The starting design was a 68-residue minibinder that laid its second and third helices against bacterial 7,8-dihydroneopterin aldolase.

Target sequence: MQQRPDYVRLKDLRFWGRHGHLPFEKELGNRFEVDVDLQMDASQVIQTDHLHDTVDLARVYDLVRARVEGEPCQLLETLAGRIAGDLAGLDHVAAATVRVRKMFPPLEGNTQGVMEVEVTRVP

Starting binder: GAAEKERLRRKAKRIVEELRPELAAYTERRGGSDRIARQFVENLMEDAVKYVDEAEERLQVIRAFLAR

This is the structural model for those sequences.
Amino acid sequence: MQQRPDYVRLKDLRFWGRHGHLPFEKELGNRFEVDVDLQMDASQVIQTDHLHDTVDLARVYDLVRARVEGEPCQLLETLAGRIAGDLAGLDHVAAATVRVRKMFPPLEGNTQGVMEVEVTRVP
Amino acid sequence: GAAEKERLRRKAKRIVEELRPELAAYTERRGGSDRIARQFVENLMEDAVKYVDEAEERLQVIRAFLAR
């Protein structure tokens, strides 16, 4: 019988980045928030209580930070997809779902709305 | 501490007030075609006041942008 998946999550990771297709977005920057849902199998780590038997969350955070603070993407889907791809390659990860929020999307009249994309990748 | 955060907030608010006429001048030079950029800049100025440890650097980037 296939076991139901377990998850490890990081929520509301916040960074300043320069992603966007409009010139002023790249120049001025924006606030981005990132959620990460990592599907994994916790069966082993529940038995051993050893750090190396589970997802390395410090590495997860570092990879997310490097993408958001690094080379600008034109599209939010591209940013989310690259992060999810990086995370799907980590040990213990069966699937990586990434949600990226652009907190100040450049929409006429918008004062409170956010733009969010969600992308899932598998090894 | 709290006293330092409040001082930074007041400084950030003063810089925002200085930027409002600069934003208006920027908008006027663009003939209204940059309404999206204007709204974006307004949103960033308001956000900066909420995150005072980051505010001065972010507001100086905005000032440089508006000076064009």

Binder Phe40, Leu44, Val61 and Phe65 gathered around the target's Leu28, with Phe40 also reaching target Phe24, Phe104 and Pro106. Salt bridges joined the binder to target Glu27, Arg31 and Glu108. Nothing here was measured: every structure and outcome is a prediction.

The first variant carried R58K. In helix 3, Arg58 lay against target Trp16, close to the like charge of target Arg31. The change seemed to do nothing to predicted binding, and the starting design remained the incumbent. Lysine kept both the packing and the charge, which probably made the two interchangeable.

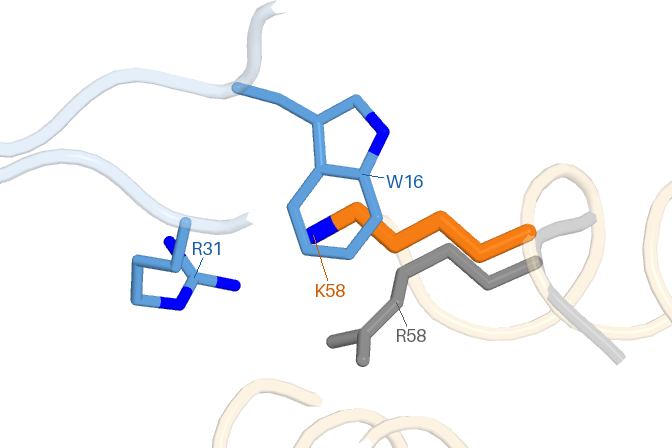
R58K beside target Trp16 and Arg31, with the old side chain gray, the new one orange and target residues blue. In every panel, a dashed line is a polar contact in that particular model; the discussion ignores those that don't recur across predictions.

L44F and Y51T came together. Leu44, in helix 2, touched target Leu28 and Phe104, while the loop residue Tyr51 rested on target Arg31. The pair sharply decreased predicted affinity and was dropped. No reliable binding pose emerged, so crowding at 44 and lost packing at 51 are only guesses.

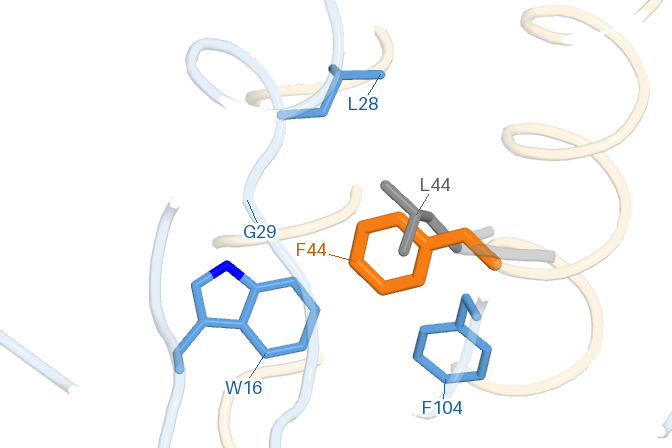
L44F among target Trp16, Leu28, Gly29 and Phe104.

R58Y replaced the arginine on target Trp16 with a neutral aromatic residue. Computationally, this variant bound less well than the incumbent and was set aside. Tyrosine still met Trp16, while binder Arg35 lost its packing on target Glu108. Removing the like charge was apparently not enough, and the contacts leave the loss unclear.

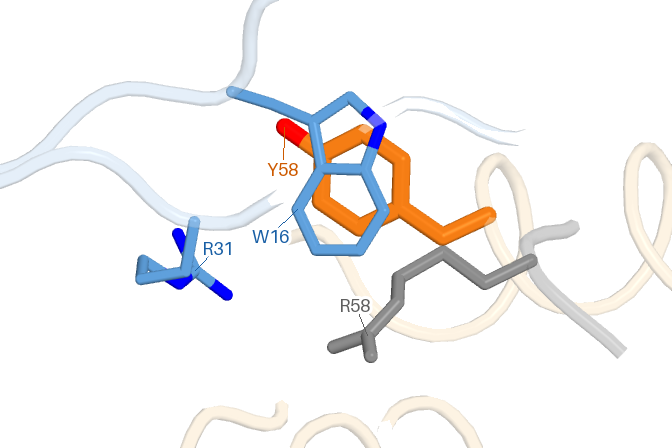
R58Y with target Trp16 and Arg31.

R35E reversed the charge of a helix 2 arginine that lay along target Glu108 and formed a salt bridge with it. The predicted outcome was essentially unchanged affinity, and the incumbent stayed. Glutamate made no lasting target contact, suggesting that the bridge had contributed little.

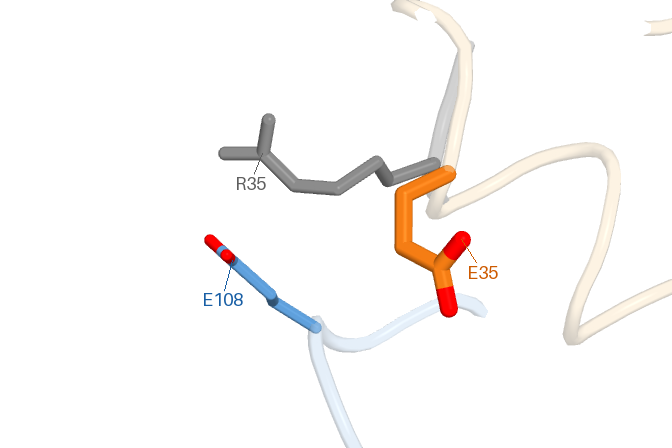
R35E near target Glu108.

F65V shrank a helix 3 residue that covered target Phe24, Glu27 and Leu28. The change seemed to hurt predicted binding and was not kept. Valine reached only Leu28, and binder Val61 and Arg35 also lost packing. A short, branched side chain probably could not span this patch.

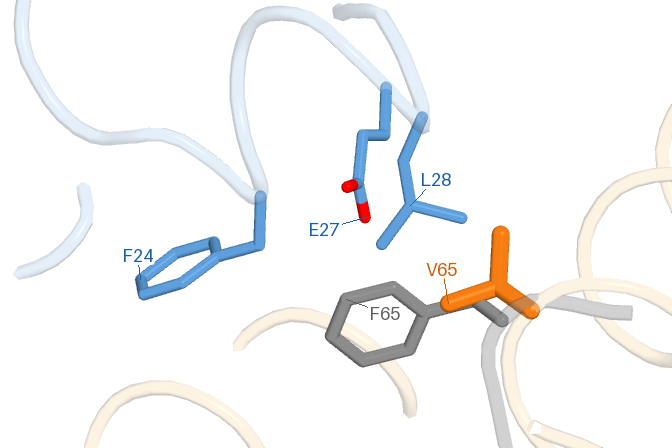
F65V facing target Phe24, Glu27 and Leu28.

D47E lengthened a helix 2 acid that touched target Phe104 and Arg31 and formed a salt bridge with the latter. The mutation decreased predicted affinity and was discarded. Glutamate kept the bridge and the Phe104 contact, but neither it nor binder Tyr51 now packed against Arg31. The extra methylene may have disturbed that arrangement.

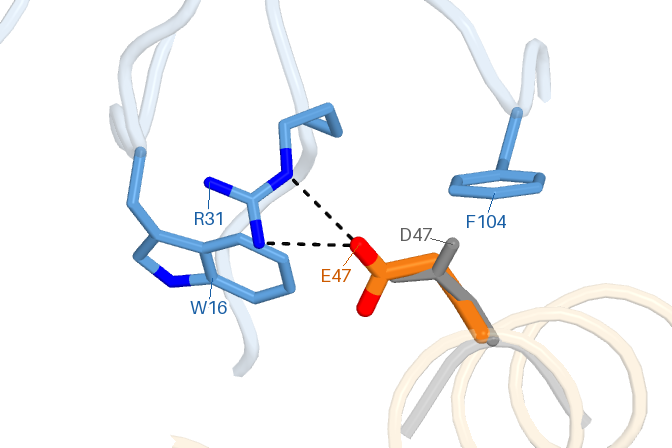
D47E with target Trp16, Arg31 and Phe104.

F65M was paired with R68F. Phe65 covered target Phe24, Glu27 and Leu28, and the terminal Arg68 formed a salt bridge with Glu27. In the calculation, this variant compared unfavorably with the incumbent and went no further. Methionine retained Phe65's partners, but Phe68 found none, and binder Phe40 lost target Asn30. Either the missing ring or the missing bridge could have been responsible.

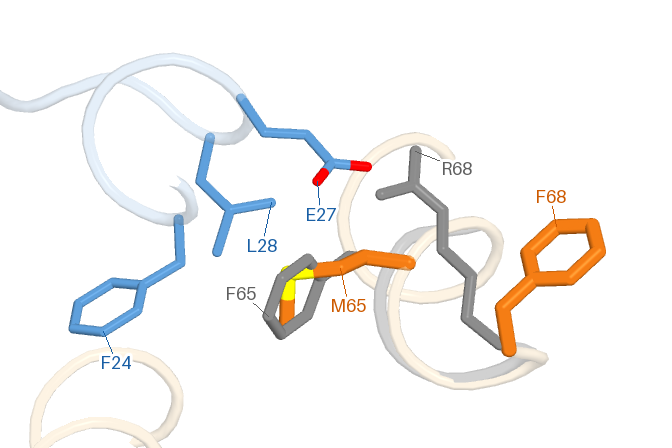
F65M and R68F near target Phe24, Glu27 and Leu28.

F40V and L44D both altered helix 2. Phe40 contacted target Phe24, Glu25, Leu28, Asn30, Phe104 and Pro106, and Leu44 touched Leu28 and Phe104. The prediction was a loss of affinity, so neither was retained. Valine kept only Phe24, Leu28 and Pro106, while aspartate sat against target Trp16 and Phe104, and nearby contacts rearranged. Reduced coverage and a charge among hydrophobic groups are both plausible costs.

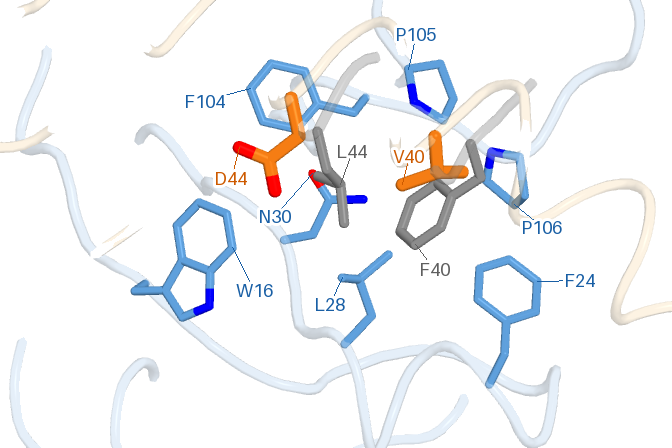
F40V and L44D among target Trp16, Phe24, Leu28, Asn30, Phe104 and Pro106.

I36T and F40Y each introduced a hydroxyl into helix 2. Ile36 touched target Pro106 and Glu108, and Phe40 lay between target Phe24 and Phe104. The changes seemed to help predicted binding, and this variant became the incumbent. Threonine kept only Pro106. Tyrosine gave up Phe104 but held the ring's other contacts and hydrogen-bonded to target Asn30 and the Gly29 backbone. Those bonds are an attractive explanation, although the mutations were not tested separately.

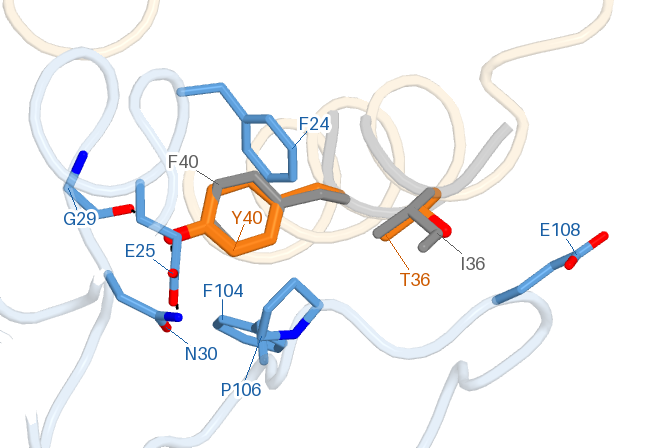
F40Y and I36T with target Phe24, Glu25, Gly29, Asn30, Phe104, Pro106 and Glu108.

F65G removed the side chain covering target Phe24, Glu27 and Leu28. Predicted affinity fell steeply, and the mutation was rejected. Glycine only grazed Glu27 and Leu28, binder Val61 lost Leu28, and Glu27 exchanged binder Arg68 for Tyr26 and Arg30. As with valine, lost coverage probably mattered, and glycine may also have loosened the helix.

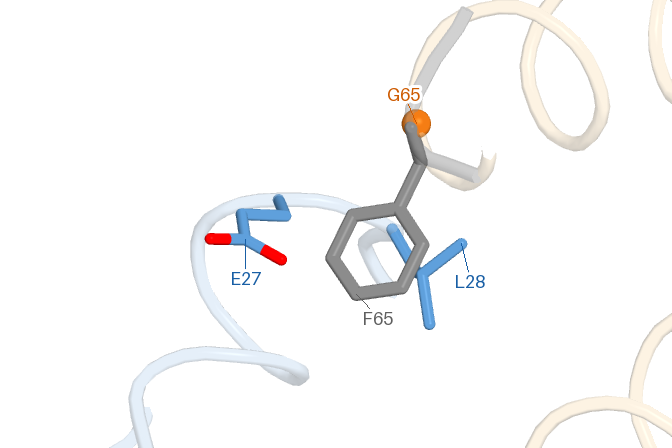
F65G near target Glu27 and Leu28, with the old binder superimposed on the new pose.

R58D put an acid in place of the arginine lying on target Trp16 near Arg31. Computationally, it bound far less well than the incumbent and was abandoned. No dependable pose was found. Despite the opposite charge nearby, a short carboxylate may simply be a poor partner for the tryptophan ring.

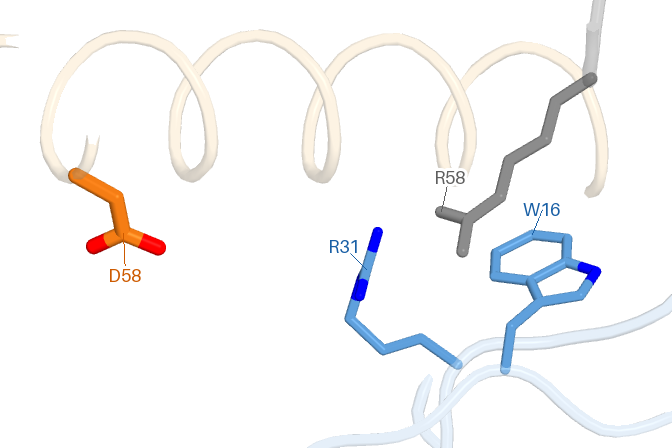
R58D near target Trp16 and Arg31, with the variant superimposed on the earlier design's pose.

R58H exchanged that same arginine, on target Trp16, for an imidazole. The predicted outcome was a gain of affinity, making this the incumbent. Histidine packed against Trp16 without the like-charge pairing, binder Tyr51 gained target Arg14, and binder Gln39 lost target Asn110. Since tyrosine had also removed the charge yet fared worse, the fit of the smaller ring probably mattered.

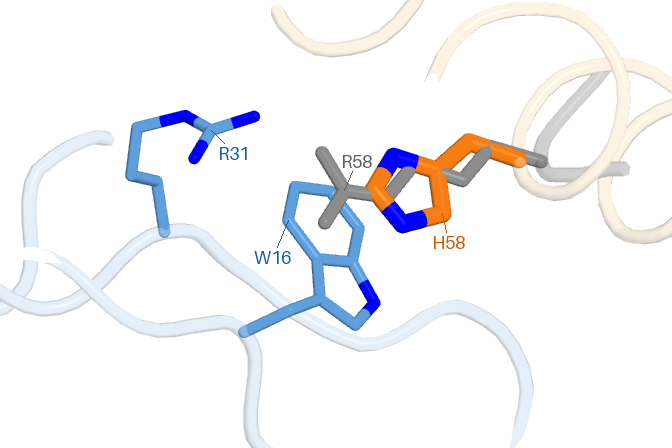
R58H with target Trp16 and Arg31.

Y40F came with V61E. Tyr40 hydrogen-bonded to target Gly29 and Asn30, and Val61, in helix 3, touched target Leu28. The changes seemed to hurt modelled binding, and the incumbent stood. Phenylalanine regained target Phe104 but lost the hydrogen bonds, while glutamate left Leu28 for a salt bridge with target Arg18. The new contacts apparently did not compensate, though the cost cannot be apportioned.

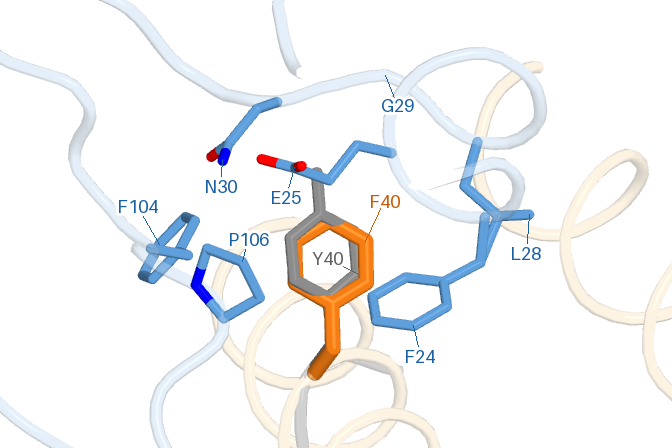
Y40F amid target Phe24, Glu25, Leu28, Gly29, Asn30, Phe104 and Pro106.

Y40I and F65W replaced both aromatic residues that touched target Phe24 and Leu28. Together they greatly decreased predicted affinity and were discarded. Tryptophan kept Phe65's partners, but isoleucine held only target Phe24, Leu28 and Pro106, without hydrogen bonds. Binder Tyr51 and Glu54 also lost target Arg31. A poorly filled site at 40, extra bulk at 65, or both may have shifted the binder.

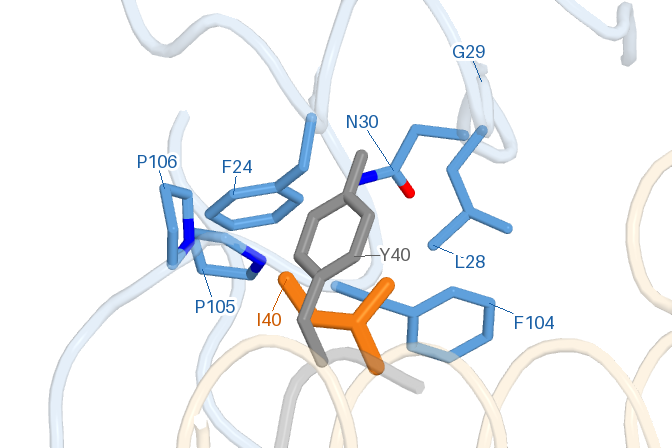
Y40I amid target Phe24, Leu28, Gly29, Asn30, Phe104 and Pro106.

R14A trimmed the binder's own Arg14, in helix 1, which had no persistent target contact. Computationally, the variant bound comparably to the incumbent and did not replace it. Alanine made no steady contact either, consistent with a position outside the interface.

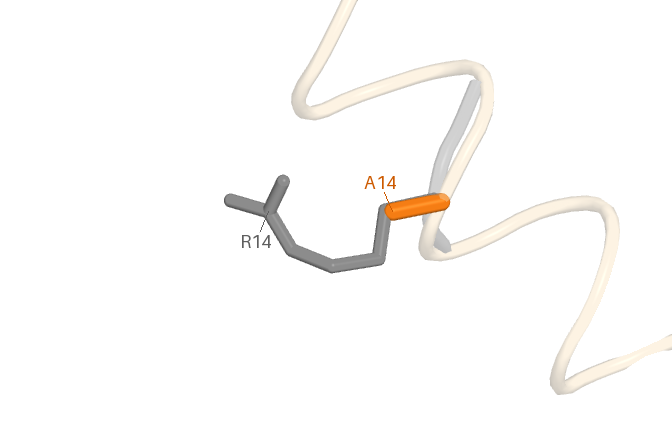
R14A, with no target residue close enough to be drawn.

E54P replaced a helix 3 glutamate that formed a salt bridge with target Arg31. The prediction was a loss of affinity, and the mutation was dropped. Proline had no stable target contact. The missing bridge is a likely cause, though proline may also have strained the helix.

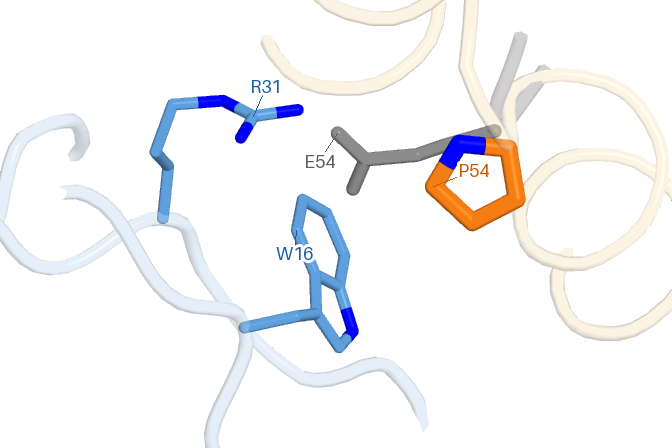
E54P near target Trp16 and Arg31.

A37L was combined with V52P. Ala37, in helix 2, touched target Phe24, whereas Val52, at the start of helix 3, had no steady partner. The changes seemed to help predicted binding, and both were kept. Leucine still met Phe24 and proline stayed off the target, while binder Arg35 lost its bridge to target Glu108 and Asn43 its hydrogen bond to the target Asn110 backbone. Leucine may cover Phe24 more fully, and proline often suits a helix's first turn, but neither was tested alone.

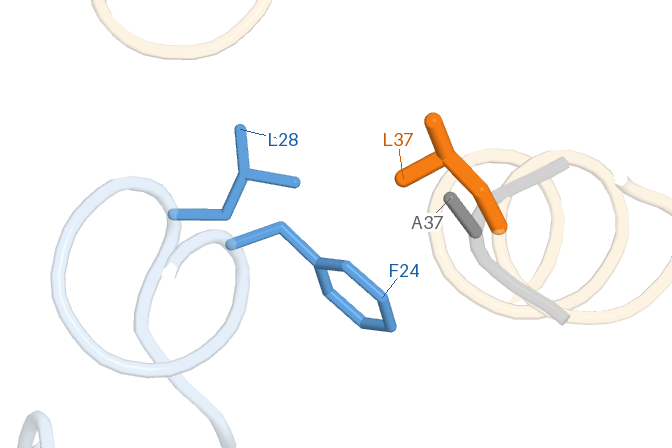
A37L beside target Phe24 and Leu28.

That variant, carrying I36T, A37L, F40Y, V52P and R58H, was the best overall. It was predicted to bind far better than the starting design, with a confidently modelled interface.

Final binder: GAAEKERLRRKAKRIVEELRPELAAYTERRGGSDRTLRQYVENLMEDAVKYPDEAEEHLQVIRAFLAR

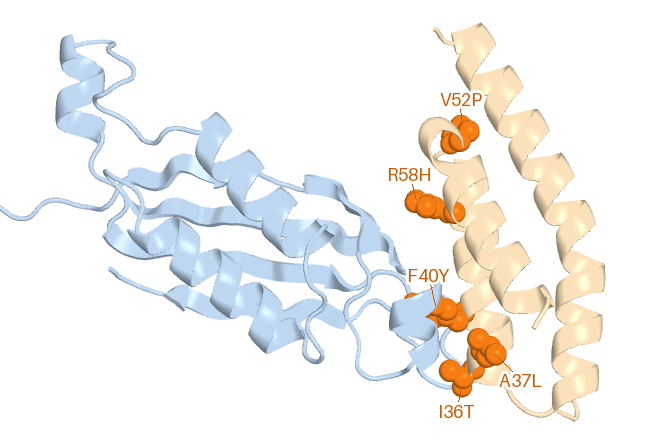
The final complex, with the target pale blue, the binder pale orange and the side chains that differ from the start as orange spheres.

For this target, the predictions favor hydrophobic coverage of its Phe24 and Leu28, with well-placed polar groups alongside. Binder position 40 did best as tyrosine, whose ring packs broadly while its hydroxyl can reach target Gly29 and Asn30. Phenylalanine at 65, leucines at 37 and 44, and valine at 61 completed that surface, although the evidence for the last three came from paired mutations. Against target Trp16, histidine was preferred at 58. Target Arg31 was best served by binder Asp47 and Glu54, with Tyr51 packed beside it, while binder Arg35 and Arg14 looked dispensable.

The predictions argue against small residues at 65, aspartate or tyrosine at 58, a longer acid at 47 and proline at 54. Less directly, they also discourage aliphatic residues at 40 and acids at 44 or 61.